# Fitting a nanobody to a charged face of a response regulator

The chemical problem at this site was that acids, bases and greasy side chains all lay close together. The target, a response regulator from Cytophagales (possibly a single domain of it), presented helices carrying arginine, glutamate and leucine next to loops with aspartate, glutamine and methionine. Covering such a surface means stripping water from polar groups, which is costly unless the binder offers something in return.

Target sequence: MRTLLIIEDNTDIREGTVELLELAGFRVLSAPEGNTGLELIHKCKPDLVFCDVLMPGLSGYDVLTSIRRTVEFQDLPFYFISALAEPIDERRGLELGAMGYLKKPYTEDDLLNSINREFSSPGQHT

Starting nanobody (VHH): QVQLQESGGGLVQAGGSLRLSCAASGNTYFYLRTGWYRQAPGKEREFVAAIGALGETDYADSVKGRFTISRDNAKNTVYLQMNSLKPEDTAVYYCASRRGRYWGQGTQVTVSS

Predicted complex (target, then binder):
């Protein structure tokens, strides 16, 4: 069973996303802000992170930068989430090592496609 | 699906230099930790060098001071500059992303004495 982490400051979006992913058969951790998200990453070592770009306090960029400095998490799959209307520089996030961006509102399929891309690849190092 | 393509291998005399390239295509996992491994005949594949998303580098002791890894984000390419080559550097060199989650097909480096 894969463990996922959602870092999202909006409670309704965070809880709705957790419900979707739990129904899809994942263990799901959630954090309402970046510092708690970082704590969960280090303690629980999730298999994939979905994280808002813009949050009060630590941004999604701050969270990603922090974990990429740690050799253990340099390969942790990390997707940003952003509102459709937010003008963001997607190149910046990719150069920090994000796997991609999901635009709100996202569907269950958007989430599952990102997850399956990461966990169904042949040729993984064992 | 990430596709990694190595180039730049060949035959060189001891003391010479080569520059290997690893071009990534398919998707954007290139910005994650990417590196080089090598395998000589009859030996296990061994780590050579890697570069992380933030540009931090890591080298095997046997190549420190002789090899330099770098990345050009505009070209989605990682380079391995190999100087002061020795016959023991002879191997197939593989580009790998994410500690070997994705592998290239390999490029032969042969260093003659």

All structures and binding outcomes here were computed, and none was measured. Numbering runs sequentially along each chain rather than following an antibody scheme. Each mutant was made from the incumbent, meaning the best design up to that point, and compared with it. Substitutions were always in the nanobody, and target residues are labelled as such.

## The starting contacts of the three CDRs

The first mutant combined Y29R and R33L in CDR1. Y29 had rested against target M99, R117 and E118 and hydrogen-bonded to that glutamate, while R33 had hydrogen-bonded to target Q74. The mutant ranked far lower than the starting design. No reliable pose emerged, so the cause was uncertain, although a leucine side chain could not have replaced the hydrogen bond made by R33.

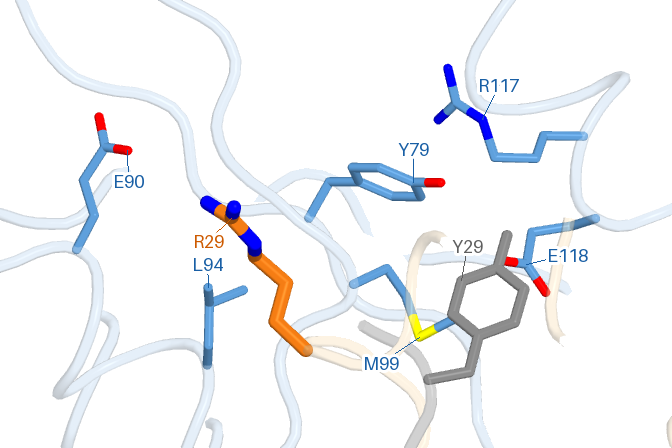
Y29R laid onto the incumbent's pose, with the old side chain in gray, the new one in orange, and target residues including M99, R117 and E118 in blue. In every panel, a dashed line is a polar contact in that particular model; the text goes by what most predictions agree on, which may be fewer bonds.

Y29F with R33K altered the same contacts, removing the tyrosine hydroxyl and shortening the base beside target Q74. Predicted binding was again greatly reduced, and the nanobody could not be placed with confidence. An aromatic ring and a positive charge were apparently not enough. One possibility was that lysine lacked the reach and hydrogen-bonding geometry of arginine's guanidinium group.

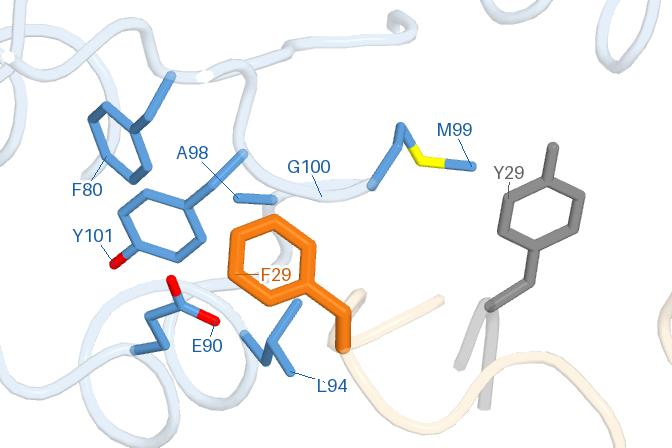
Y29F overlaid on the incumbent's pose near target L94, A98 and M99.

Next came E56W in CDR2 and R101N in CDR3. E56 had hydrogen-bonded to target Q74, and R101 had lain against target E118, bonding to its backbone. This pair ranked lower and gave no trustworthy structure. Tryptophan may have been too bulky, or asparagine too short to reach the backbone.

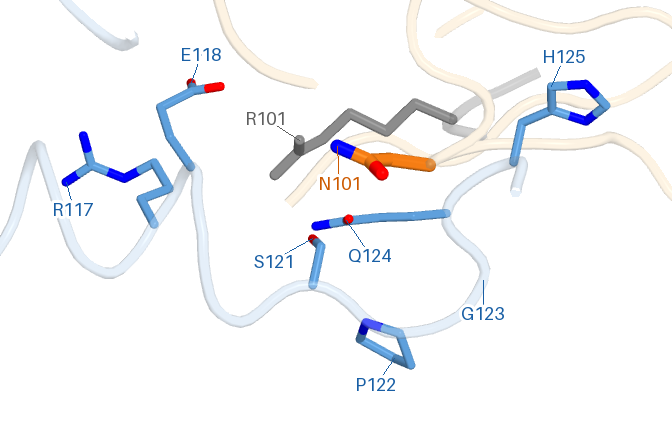
R101N superimposed on the incumbent's pose, with target R117, E118 and P122.

R98I and R99S replaced adjacent CDR3 arginines. R98 had formed a salt bridge with target E118 and touched target D75, bonding to its backbone. R99 had paired with the charge of that aspartate and bonded to the backbone of target V71. The change was predicted to be very harmful. The pose was unresolved, but losing the partners of both target acids offered a likely explanation.

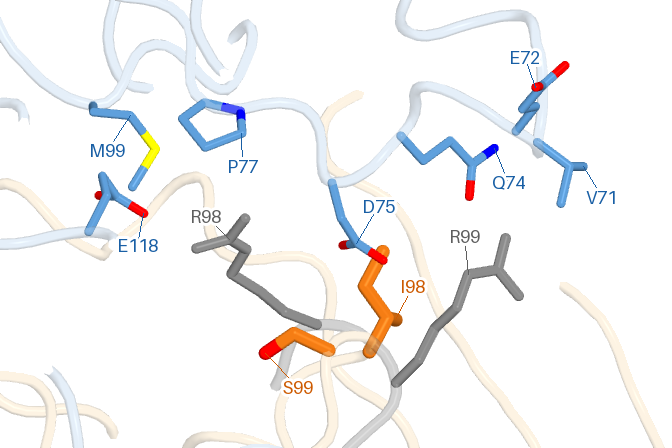
R98I and R99S laid onto the incumbent's pose among target V71, D75 and E118.

Another mutant joined Y31F in CDR1 to L54K in CDR2. Y31 had hydrogen-bonded to target R91 and touched target L94 and E95, while L54 had leaned on target R68 and R69. It ranked far below the incumbent, without a dependable pose. Leucine can lie along the hydrocarbon stems of arginines, and a charged replacement may have spoiled that packing, though the substitutions were not tested apart.

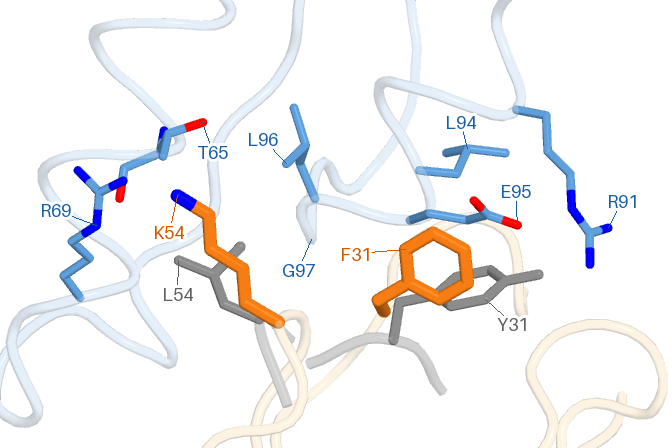
L54K and Y31F overlaid on the incumbent's pose, with target T65, R69, R91 and E95.

F30D in CDR1 and A53I in CDR2 changed a phenylalanine with no consistent target contact and an alanine that only grazed target E95, L96 and G97. Predicted binding was greatly improved, and both substitutions were carried forward.

The nanobody shifted, bringing I53 against target R68, while D30 found no steady partner. R33 gained contact with target D75, and E56 gained contact with target R69 and a backbone hydrogen bond with target Q74. In exchange, Y31 left target L94 and E95, and L32 left target M99. The larger isoleucine plausibly filled space that alanine had left open, but replacing an unengaged aromatic ring with aspartate may also have contributed.

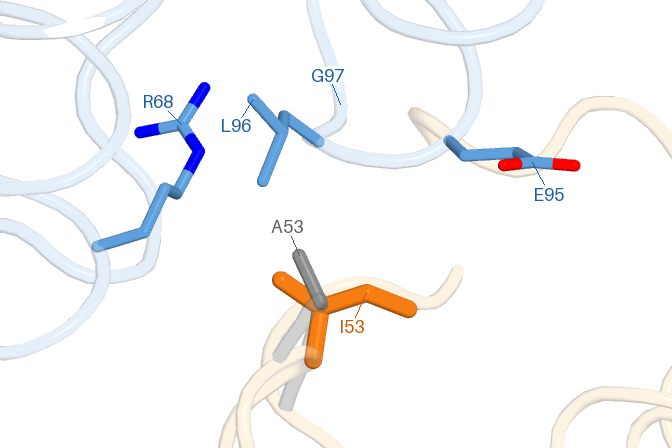
A53I beside target R68, E95, L96 and G97.

## Along the target's loops at M99 and Q74

On the new incumbent, Y29W and L32Y enlarged the CDR1 residues that touched target M99 and G97, respectively. Together they were expected to hurt badly, and no clear binding mode was found. Glycine lets a partner approach the backbone closely, so the larger rings may have run out of room.

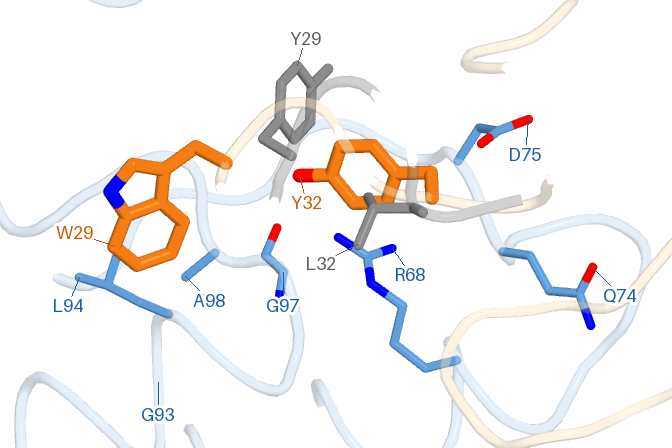
Y29W and L32Y superimposed on the incumbent's pose near target D75, L94, G97 and A98.

R33N was paired with the CDR2 substitution D58K. By then R33 hydrogen-bonded to target Q74 and met target D75 through both packing and a backbone hydrogen bond, while D58 touched target V71. The mutant ranked much lower, and its placement was uncertain. Asparagine probably lacked the length and charge to stand in for arginine, and the charge reversal at 58 could have added to the cost.

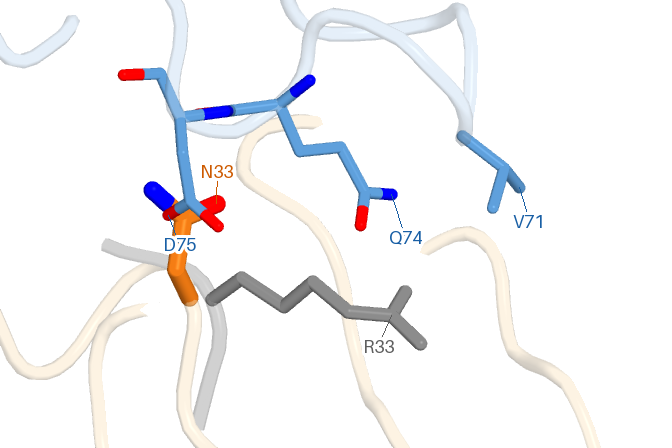
R33N laid onto the incumbent's pose beside target V71, Q74 and D75.

L32G removed the side chain covering target G97, and its companion E56N replaced the glutamate that lay against target R69 and shared a backbone hydrogen bond with target Q74. Predicted binding was sharply reduced. With no credible pose to inspect, a gap at 32, a floppier CDR1 and a poor fit for asparagine all remained possible.

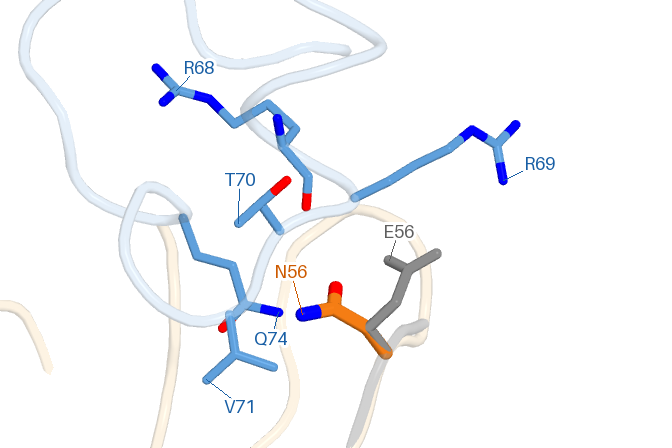
E56N overlaid on the incumbent's pose near target R69, V71 and Q74.

D58L and R101T each removed a charge. D58 had contacted target V71, and R101 had held target E118 through a salt bridge and a hydrogen bond to its backbone. The pair was predicted to be strongly harmful and yielded no convincing complex. Threonine may have fallen short of the target helix, and any benefit of putting leucine near a valine did not rescue the mutant.

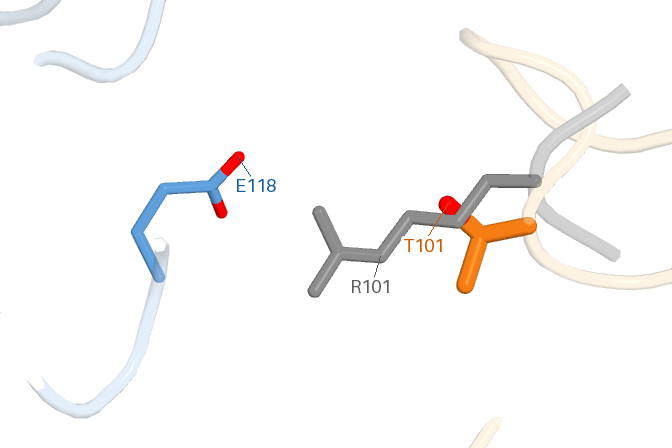
R101T superimposed on the incumbent's pose next to target E118.

Y29R then returned alongside D58E, changing the tyrosine on target M99 and the aspartate on target V71. This mutant ranked higher and became the incumbent. R29 still lay against target M99 and added a hydrogen bond to its backbone. E58 kept the valine contact, while R101 lost its salt bridge to target E118.

Arginine's ability to pack and donate hydrogen bonds at once was a plausible source of the gain, though the longer acid at 58 could have shared in it. The earlier setback with Y29R may therefore have reflected its partner R33L or the different starting pose.

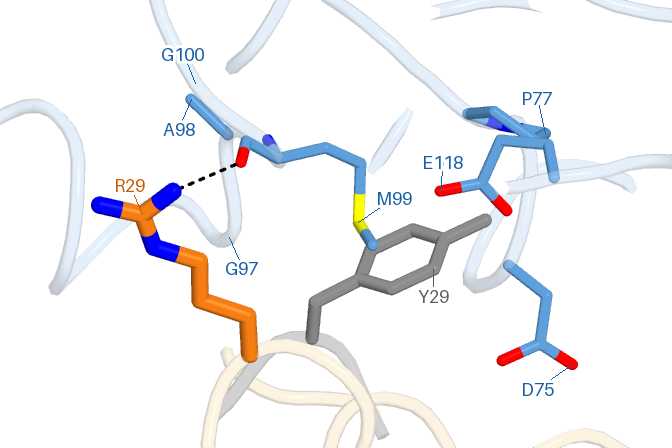
Y29R with target G97, A98, M99 and E118.

## The target's R69 to D75 stretch and the CDR3 edge

R33L was next combined with R101G. R33 had been packed against target Q74 and D75 with hydrogen bonds to both, and R101 had retained its bond to the backbone of target E118. The result ranked far lower, with no well-defined pose. Neither replacement had a side chain capable of hydrogen bonding, so separate parts of the interface may have loosened together.

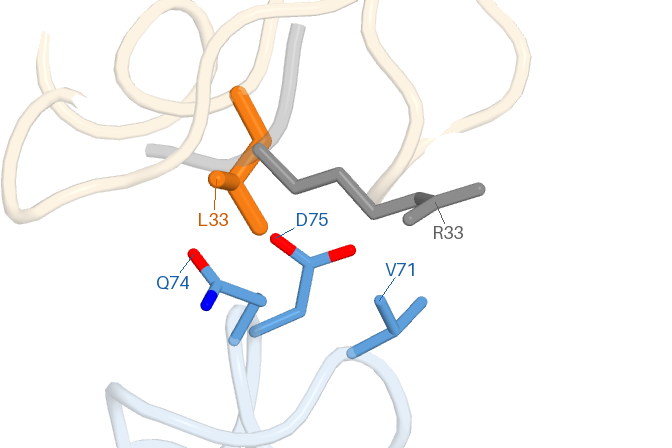
R33L beside target V71, Q74 and D75.

Another mutant put R33L with E56T, changing the same arginine along with the glutamate that touched target R69 and made a backbone hydrogen bond with target Q74. Predicted binding was heavily reduced, and the complex was again unresolved. R33L was a recurring suspect, although this mutant alone could not separate it from E56T.

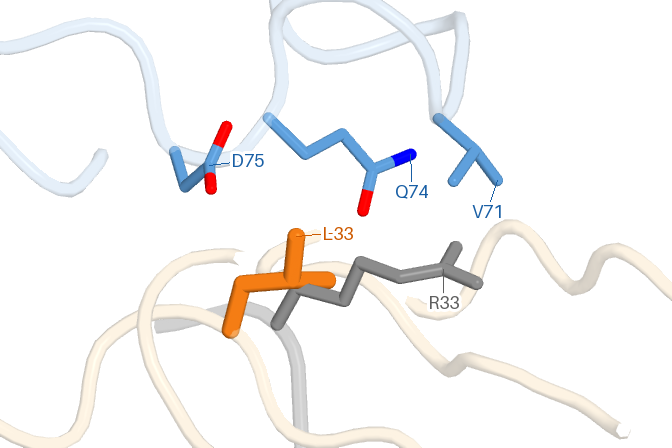
R33L and the target loop residues V71, Q74 and D75.

R33K and E56D kept both charges while shortening the residues at those contacts with target R69, Q74 and D75. The combination was expected to hurt severely, and it produced no reliable structure. Every mutant with leucine, asparagine or lysine at 33 had now ranked far lower. That suggested a need for arginine's shape as well as its charge, even though each had carried a second substitution.

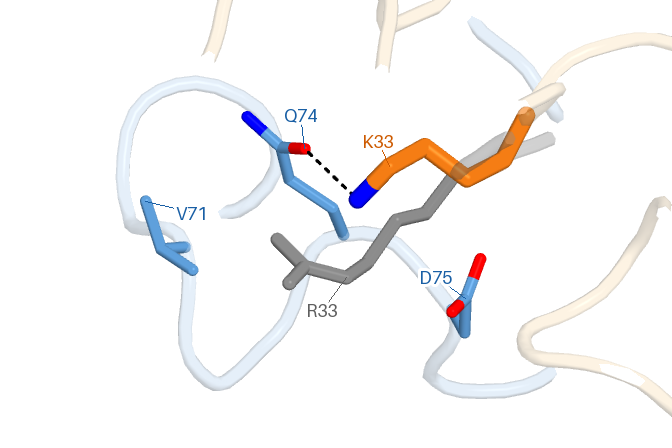
R33K near target V71, Q74 and D75.

Y31F and E56T were then tried together. Y31 no longer had a lasting target contact, while E56 still met target R69 and Q74. The pair was predicted to be helpful, and both substitutions were kept.

F31 remained unengaged. T56 preserved the packing on target R69 and the backbone hydrogen bond with target Q74, and it added a bond to the backbone of target R69. Elsewhere, I53 gained contact with target E95, and R99 bonded to the backbone of target E72 and packed against target D75 as R98 lost that contact. Threonine's short, hydroxyl-bearing side chain seemed well suited to the helix end, although an indirect effect of F31 was possible. Both substitutions had appeared in much poorer mutants, which cast more suspicion on their former partners, L54K and R33L.

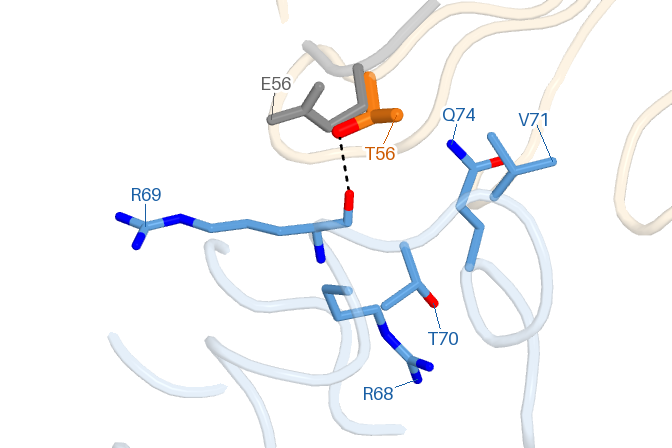
E56T with target R68, R69, T70 and Q74.

## CDR2 packing and the flanking loops

D30F restored the original phenylalanine, and I53V trimmed a carbon from the isoleucine. D30 had only brushed target M99, whereas I53 had nestled among target R68, E95, L96 and G97. This mutant ranked far below the incumbent.

V53 reached only target R68, and F30 settled against target M99 and R117. R29 lost its packing on target M99, L54 left target R69, and R99 lost its bond to target E72, although R98 regained contacts with target D75. Valine may have underfilled its niche, and phenylalanine may have displaced R29. Because positions 30 and 53 again changed together, their effects stayed entangled.

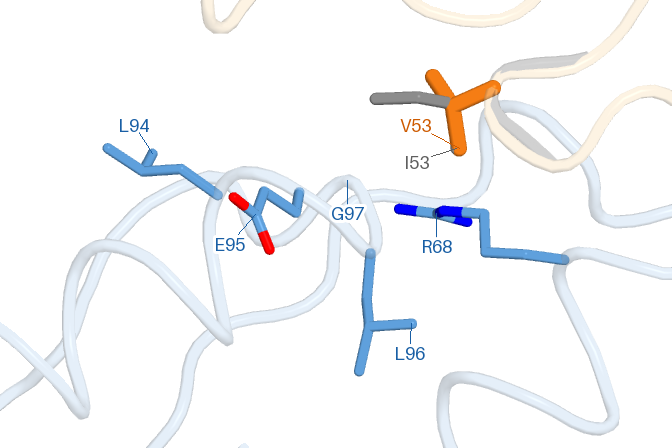
I53V among target R68, E95, L96 and G97.

R29Y and T56E both restored starting residues. R29 had bonded to the backbone of target M99 and packed against target M99 and R117, despite the latter's like charge. T56 had bonded to the backbone of target R69. Predicted binding was much reduced.

Y29 touched target L94, A98 and M99, and E56 kept the packing on target R69 and the backbone bond with target Q74. L32 and R98 even gained packing on target M99 and D75, respectively. However, the hydrogen bonds to the backbones of target M99 and R69 were gone, suggesting that they had been worth more than the added contact.

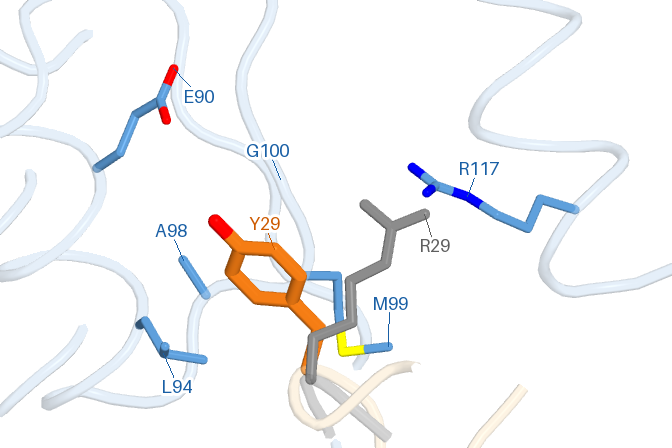
R29Y near target L94, A98, M99 and R117.

I51S in CDR2 accompanied R99K. I51 had made only glancing contact with target Q74, while R99 had bonded to the backbones of target V71 and E72 and formed a salt bridge with target D75. The substitutions were predicted to be very harmful.

S51 had no stable contact, and K99 scarcely reached target D75. R33 lost packing on that aspartate as R98 gained it, L54 and T56 stopped packing against target R69, and D30 came close to the like-charged target E118. Lysine probably could not reproduce arginine's spread of hydrogen bonds, while serine may have weakened the support beneath CDR2.

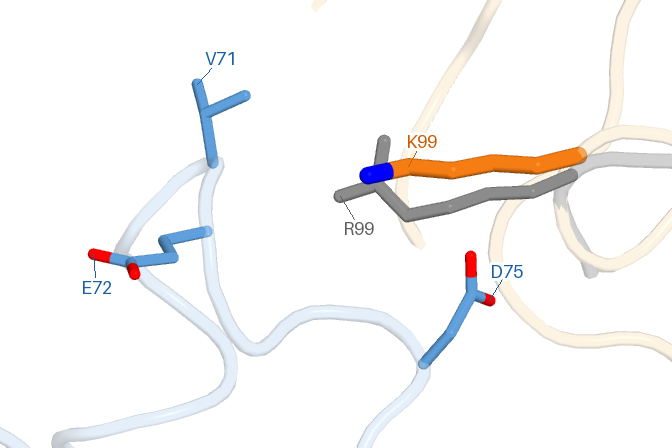
R99K beside target V71, E72 and D75.

R29W and L54D replaced the arginine on target M99 and R117 and the leucine lying across target T65, R68, R69 and L96. The mutant ranked far lower and could not be positioned reliably. Tryptophan may have been too large at 29. Mutants with either charge at 54 had now fared poorly, hinting that hydrophobic packing mattered more there than pairing with the nearby arginines.

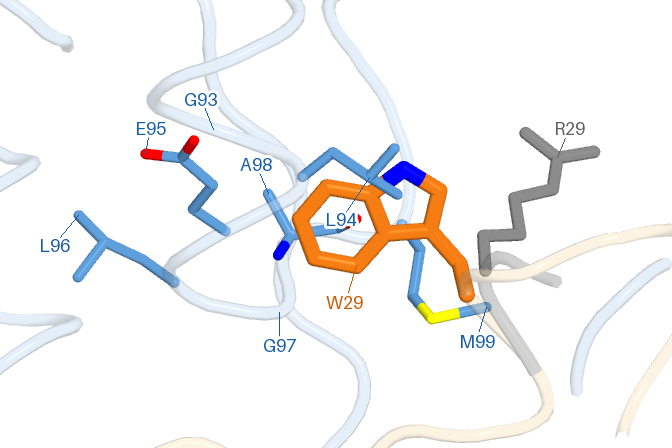
R29W laid onto the incumbent's pose near target L94, G97 and M99.

## The interface as a whole

The best design overall carried Y29R, F30D, Y31F, A53I, E56T and D58E. It ranked far higher than the starting nanobody, and its interface was predicted with confidence.

Final sequence: QVQLQESGGGLVQAGGSLRLSCAASGNTRDFLRTGWYRQAPGKEREFVAAIGILGTTEYADSVKGRFTISRDNAKNTVYLQMNSLKPEDTAVYYCASRRGRYWGQGTQVTVSS

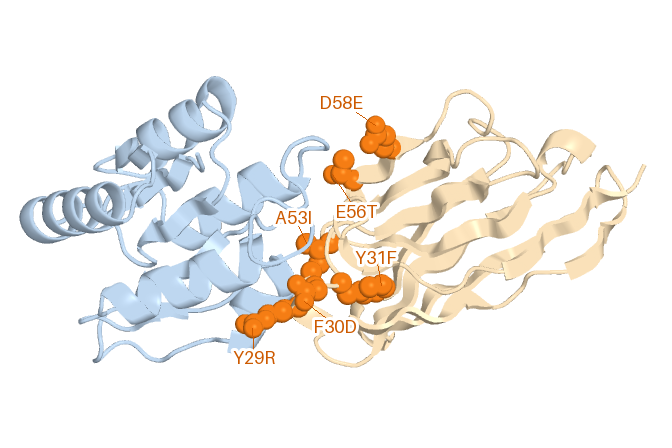
The final complex, with the target in pale blue, the nanobody in pale orange, and side chains that differ from the start as orange spheres.

The predictions favored arginines facing the target's acids and exposed backbone: R33 on target Q74 and D75, R99 on target V71, E72 and D75, R98 on target E118, and R101 on the backbone of target R117 and E118. They also favored aliphatic bulk from I53 and L54 around target R68 and L96, with L32 covering target G97. At 29 and 56, the preferred designs used arginine and threonine to hydrogen-bond to the backbones of target M99 and R69. D30, F31 and E58 came along with improvements, but their own roles were less clear.

The changes to avoid, on these predictions, were swapping arginine at 33 or 99 even for lysine, shortening 98 or 101, placing tryptophan at 29, putting glycine or tyrosine at 32, shrinking 53, and charging 54. Because all substitutions came in pairs, these position-by-position preferences remained inferences. Overall, the modelled site favored side chains with the right reach and hydrogen-bonding geometry over those that merely had the right charge.